User: How does an antibody grip a surface where arginines and glutamates sit among prolines and exposed backbone? The target is a predicted kinase from Micromonospora, possibly just one domain of it.

Target sequence: MPWASASPETGPHSSPNALLSTRIPAPAGPITVTGVTRLIATRGLPASGKTTFARTLQPSVVRVNRDDLRRMLHGARLFTQWAESQVNTAQRAQVEALLRARVDVCVDDTNLPARTLREWARLAAQHGATFEVHDFTDVPLEECLRRDAARPAEDRVGEEPIRRLHERFLANRPLPLPVPEVTPGRPAAVHPPTGSSGSSTTA

Starting antibody Fv, heavy chain (HC) and light chain (LC): VH: QVKLVQSGAEVKKPGASVKVSCKASGYTDTNVYIAWVRQAPGQGLEWIGEITLRSGSTNYAQKFQGRATMTADTSTSTVYMELSSLRSEDTAVYYCARGNIDDPDGAVWGQGTTVTVSS VL: DIQMTQSPSSLSASVGDRVTITCQASQDVDADLNWYQQKPGKAPKLLIYYGDILNSGVPSRFSGSGSGTDYTFTISSLQPEDIATYYCQQEWNEPLTFGGGTKVEIK

Predicted starting complex, target first:
């Protein structure tokens, strides 16, 4: 499963989050920061530091990760076509619902293909959110391999899948990878497919 | 094993609309897009736009913005492309193509639908 | 829009010959480039994606190379069944755009 989300697995992670601390906020109850909701995508090979970064943003930026969904939904990372279809459905539902609720979200996955990033950017625009990429593609391959090998066995991706991702997306390219330009989409995705056309949208 | 079957040929007058269907047979996967590409007689290939089945998100080349509309009916595994305000230069074979968003391997194409626009 | 300039527009070669087709993008497409084969009256068929990755089931005589703006498609030993028109396509930025095609014929 060459680019099926091979996001690094992490053990228990407790990090201080300087952006939002539940110990310090003065007001009781939820505080809505007046501003635009953010969709953040991490981008890079397994074990490149994506999940470490994503966890520094929790709890205020909610982390959505495909490997965790695989384990939660199916009890294991099955990688069958039917299982991956269910993971795709659950991932979209989580991200969309959180953005609709004006919650900042980090999609913590490899996110290497240009089409993957264009789809996230369009989803963010549909819900009035900004889209930003935190890129780890300039972390050297050998470092990613070393870090992965040092993981507990149940969290390892493995050398061969990581090398395949590198060959497909990173080898012989200027790094960090450029982010493709996104043509603003139509808001048809906010409703079930209907055939409405010509509607003006703001992104 | 996925096969795309498109609707039959259409003959239209200028100013009319046409709606072409593209039905997937076999299994369905929600992590796919359906692209529409046309080919005028003796000409090359031209991308019209695409729809992502998971989200229903659509995107169109600027040339077709406002004239092309893509929709999906997931209950029948069918995608539609409607092109309005037809002109003679819209005469072409219209193809649908299906790919996986995260893996381009194994992309498949429909057989094509001939649309003829003549006065 | 990214323009794709494909050369030559047509060529004739003998069975067994090496055939080379080039494709130049108007801007860097970061190897996000496909090659298609289209036989008369048929839909296009994907041969190569990401500049040099062979699609499953495609014979190894087909290959791609290149980076940045300049890409090359090669048939190492032309076979009779390879008579077709070949198209490059960039998938880096929307709208996705195709080269003008190269018609390959047998002498």

Reply: Charged and polar groups give up water on binding, so they need partners, while nonpolar patches need a close fit. Every structure and outcome here is computed, with binding predicted from how a model rates the interface. Numbering is sequential along each chain. Residues marked HC or LC are the antibody's, and all others are the target's.

User: LC Asp32 only grazes Ala114. What does LC D32Y do?

Reply: It scores above the start and becomes the working design. LC Tyr32 packs against Ala114 and hydrogen-bonds to the backbone of Pro178. A larger, uncharged side chain probably suits this nonpolar spot, though the pose also shifts and several HC contacts change.

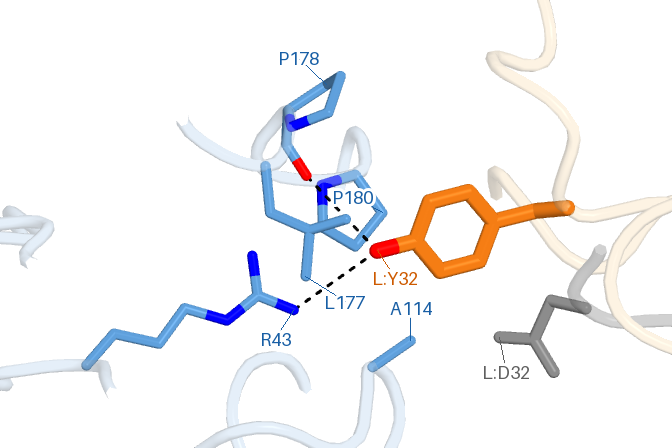
LC D32Y near Ala114, Leu177, Pro178 and Pro180, with the old side chain gray, the new one orange and target residues blue. These views use one predicted model apiece and draw its polar contacts as dashes; a bond that most other predictions lack is treated as absent in the text.

User: HC Ile101 now rests on Pro113. What about HC I101Q?

Reply: The variant scores far below the working design and is dropped. The pose shifts, leaving HC Gln101 only brushing Pro113, Arg115, Thr116 and Glu119. The likely cost is trading nonpolar packing for an amide with no firm partner.

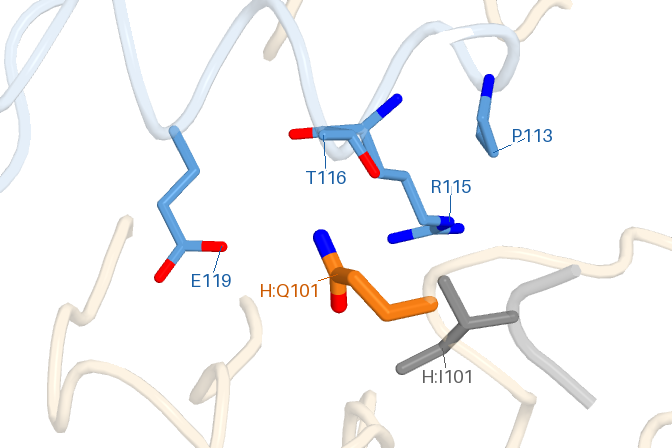
HC I101Q with Pro113, Arg115, Thr116 and Glu119.

User: LC Glu91 forms a salt bridge with Arg115, and its backbone hydrogen-bonds to Arg118. How does LC E91W fare?

Reply: Far below the working design, so the glutamate stays. The antibody adopts a different pose, with LC Trp91 against Gln81 and Glu84. Losing the charge that pairs with Arg115, while adding bulk, probably undermines the original arrangement.

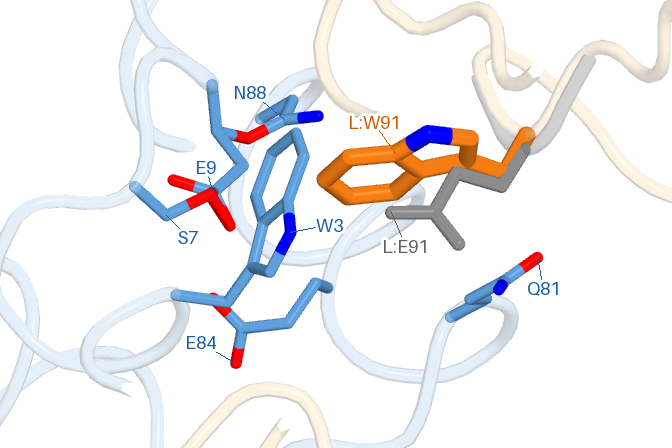
LC E91W near Gln81, Glu84 and Asn88, with the old binder laid onto the new pose.

User: LC Tyr49 has no steady contact, while LC Trp92 lies on Pro178, Val179 and Pro180. What if LC Y49P and LC W92Y come together?

Reply: The pair scores below the working design and is discarded. In a shifted pose, LC Pro49 barely reaches Arg173. LC Tyr92 packs on Pro180 and Glu181 and makes backbone hydrogen bonds to Arg118 and Glu181. The smaller ring may cover the proline-rich loop less well, or proline may strain the framework; their effects cannot be separated.

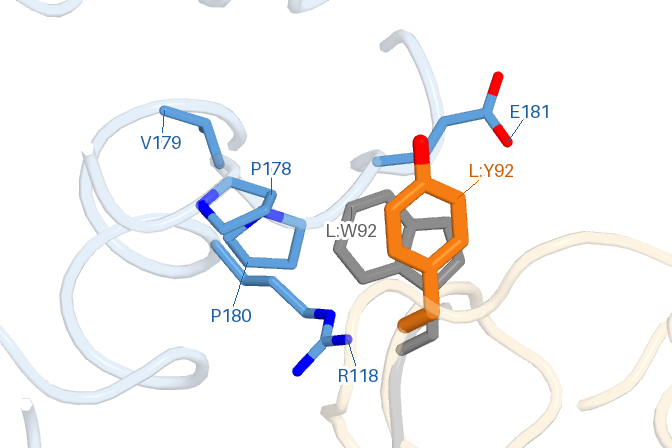
LC W92Y with Arg118 and the stretch from Pro178 to Glu181.

User: HC Arg54 touches Asn88, hydrogen-bonds to Thr116 and pairs with Glu119. LC Ile53 skims Glu167, Arg168 and Arg173. What comes of HC R54L with LC I53N?

Reply: This variant scores above the working design, and both replacements carry forward. HC Leu54 packs against Arg92, while LC Asn53 lies on Arg168 and hydrogen-bonds to its backbone. The pose shifts, and HC Thr58 gains a backbone bond with Arg186. Removing a positive charge near so many arginines may help, as may the new amide bond, but neither replacement is tested alone.

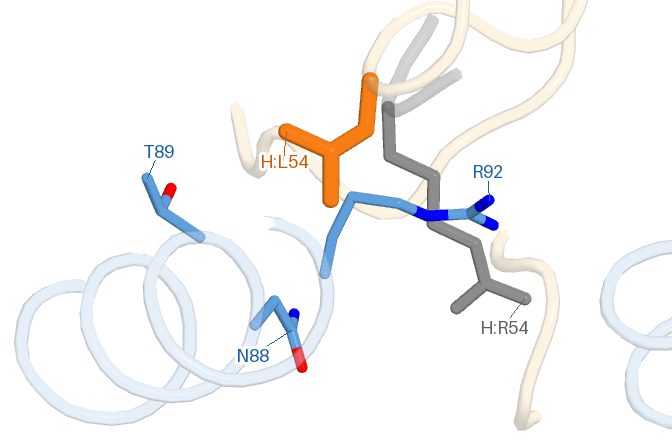
HC R54L near Asn88, Thr89 and Arg92, with the old binder laid onto the new pose.

User: HC Asp29 hydrogen-bonds to Asn88, and HC Glu50 has a salt bridge to Arg115. What happens with HC D29L and HC E50Y?

Reply: The score falls far below that of the working design, and neither is kept. No reliable pose emerges, so there are no new contacts to read. Removing a partner of Arg115 is a plausible cause, but the bond to Asn88 is given up too.

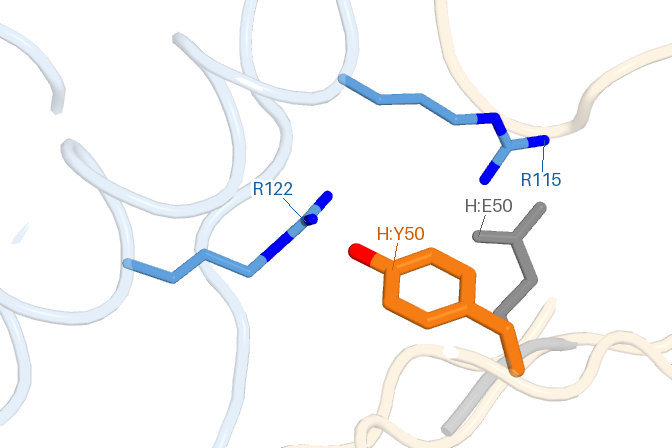
HC E50Y near Arg115 and Arg122, with the variant laid onto the earlier design's pose.

User: And HC D29L with HC T52N? HC Asp29 again starts out bonded to Asn88, and HC Thr52 both packs on and hydrogen-bonds to Glu119.

Reply: Far below the working design again, so both are set aside. The pose shifts, HC Leu29 settles on Gln81, and HC Asn52 hardly meets Glu119. Contacts with Asn88, Arg92 and Arg186 disappear elsewhere. Being common to both variants makes HC D29L a suspect, without proving it responsible.

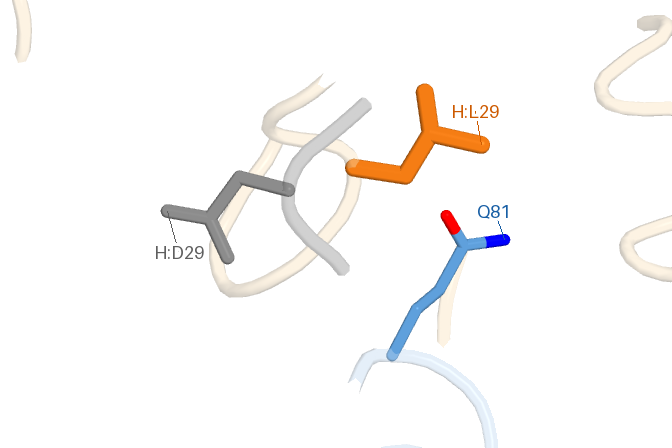
HC D29L near Gln81, with the old binder laid onto the new pose.

User: LC Asn93 hydrogen-bonds to Glu181. What is the effect of LC N93R?

Reply: It scores about level with the working design, which stays as it is. LC Arg93 packs on Glu181 and forms a salt bridge with it. Swapping one polar contact for another may gain little once the cost of shedding water is paid.

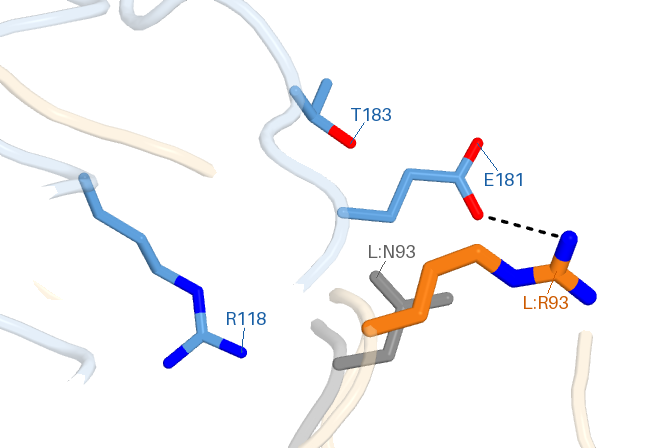
LC N93R with Arg118, Glu181 and Thr183.

User: HC Ser57 lightly touches Arg122 and Arg186, and LC Glu91 still bonds to Arg115 and Arg118. How about HC S57D plus LC E91R?

Reply: Together they land far below the working design and are dropped. The model finds no dependable pose. Arginine at LC 91 would put like charge against Arg115, and the tryptophan variant also suggests that glutamate matters there. The contribution of HC S57D is unknown.

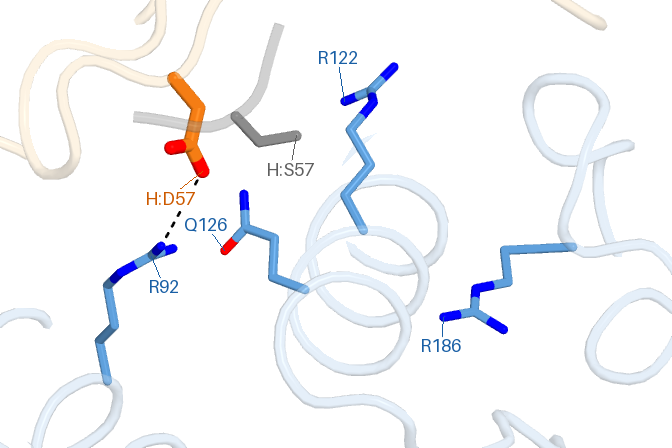
HC S57D near Arg92, Arg122, Gln126 and Arg186.

User: HC Thr52 keeps its packing and hydrogen bond with Glu119. Where does HC T52Y come out?

Reply: Below the working design, so threonine remains. HC Tyr52 finds no lasting contact, and as the pose shifts, HC Tyr33 takes over Glu119. The same handover occurs in the asparagine variant, suggesting that threonine's compact shape and hydroxyl fit here particularly well.

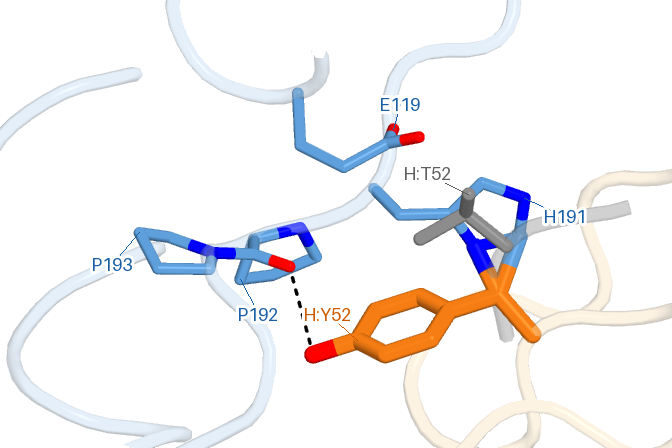
HC T52Y with Glu119, His191, Pro192 and Pro193.

User: HC Asn59 makes only glancing contact with Arg122, Thr183 and Pro184. What does HC N59I give?

Reply: A score above the working design, which it replaces. HC Ile59 packs on Arg122, Thr183 and Gly185. The pose shifts, HC Ile51 meets Ala188, and HC Gly56 makes a backbone bond with that same residue. A branched hydrocarbon probably seats this target loop better than a loosely engaged amide does.

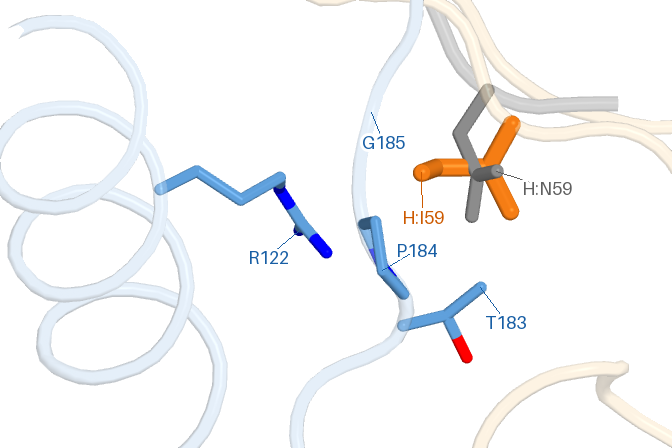
HC N59I with Arg122, Thr183, Pro184 and Gly185.

User: HC Thr30 just brushes Ser85 and Thr89, and LC Tyr32 packs on Ala114. What about HC T30N with LC Y32I?

Reply: The variant scores above the working design, and both replacements are adopted. HC Asn30 hydrogen-bonds to Ser85, Asn88 and Thr89, while LC Ile32 keeps the Ala114 packing. An amide can both donate and accept hydrogen bonds, which suits that polar helix. This is a plausible source of the gain, though the pair is only assessed together.

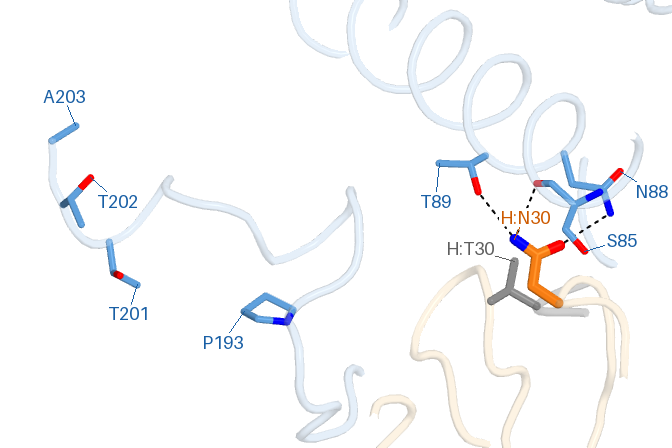
HC T30N with Ser85, Asn88 and Thr89.

User: HC Ser57 grazes Arg122, Gln126, Gly185 and Arg186, and HC Asp102 grazes Pro113 and Thr116. How do HC S57E and HC D102N do?

Reply: The score is essentially unchanged, and neither is carried forward. HC Glu57 rests on Gly185 without bridging to either arginine, and HC Asn102 hydrogen-bonds to Thr116. The contacts do not explain why nothing is gained.

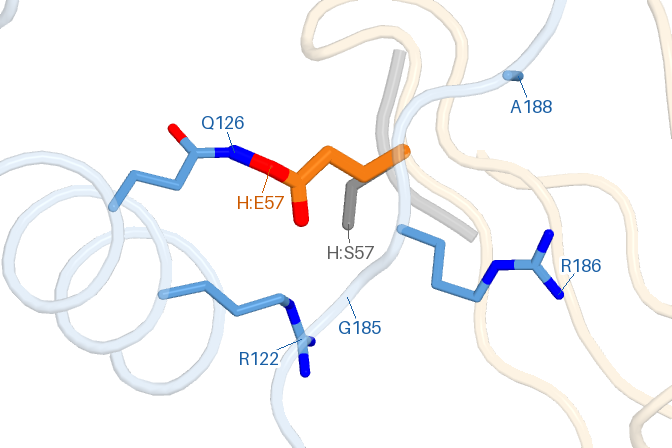
HC S57E with Arg122, Gln126, Gly185, Arg186 and Ala188.

User: HC Gly56 shares a backbone hydrogen bond with Ala188. What follows from HC G56K?

Reply: It roughly ties with the working design, so glycine stays. HC Lys56 keeps the same bond, which probably depends little on the side chain. Nearby, HC Ala72 loses its contacts from Ala189 to His191, while HC Thr71 and HC Tyr80 gain some.

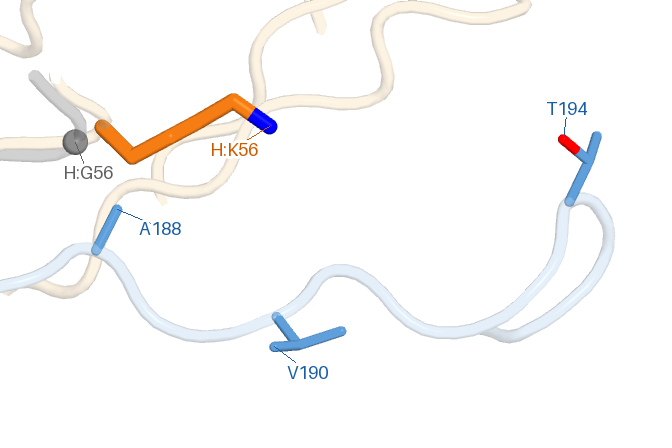
HC G56K with Ala188, Val190 and Thr194.

User: Which design comes out best overall?

Reply: The one carrying HC T30N, HC R54L, HC N59I, LC D32I and LC I53N. It scores far above the start, with a confidently predicted interface.

Its sequence is: VH: QVKLVQSGAEVKKPGASVKVSCKASGYTDNNVYIAWVRQAPGQGLEWIGEITLLSGSTIYAQKFQGRATMTADTSTSTVYMELSSLRSEDTAVYYCARGNIDDPDGAVWGQGTTVTVSS VL: DIQMTQSPSSLSASVGDRVTITCQASQDVDAILNWYQQKPGKAPKLLIYYGDNLNSGVPSRFSGSGSGTDYTFTISSLQPEDIATYYCQQEWNEPLTFGGGTKVEIK

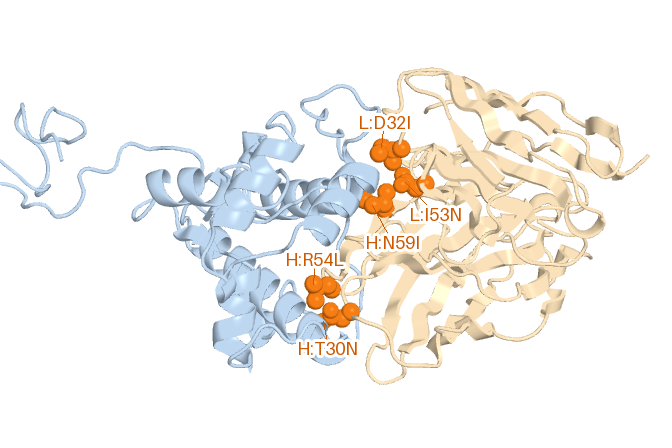
The whole final complex, with the target pale blue, the binder pale orange and side chains that differ from the start as orange spheres.

User: So what does this target want from a binder?

Reply: The predictions favor acidic side chains facing its central arginines: LC Glu91 and HC Glu50 at Arg115, and LC Glu94 at Arg118 and Arg122. The evidence is strongest for LC Glu91, while LC Glu94 is never varied.

Around these, they favor nonpolar packing from HC Ile101 on Arg115 and Glu119, HC Ile59 on Arg122 and Thr183, and tyrosine or isoleucine at LC 32 on Ala114. Compact HC Thr52 suits Glu119. Paired replacements lend weaker support to HC Leu54 at Arg92, LC Trp92 on the proline-rich loop, and asparagines at HC 30 and LC 53, facing the Ser85 helix and the Arg168 backbone. Backbone bonds along Arg186 to His191 extend the modelled interface.

They disfavor removing the acids beside Arg115, putting glutamine at HC 101 or adding bulk at HC 52, and they cast doubt on leucine at HC 29. Adding charge at HC 56, HC 57 or LC 93 brings no predicted gain in these variants, even where a salt bridge forms.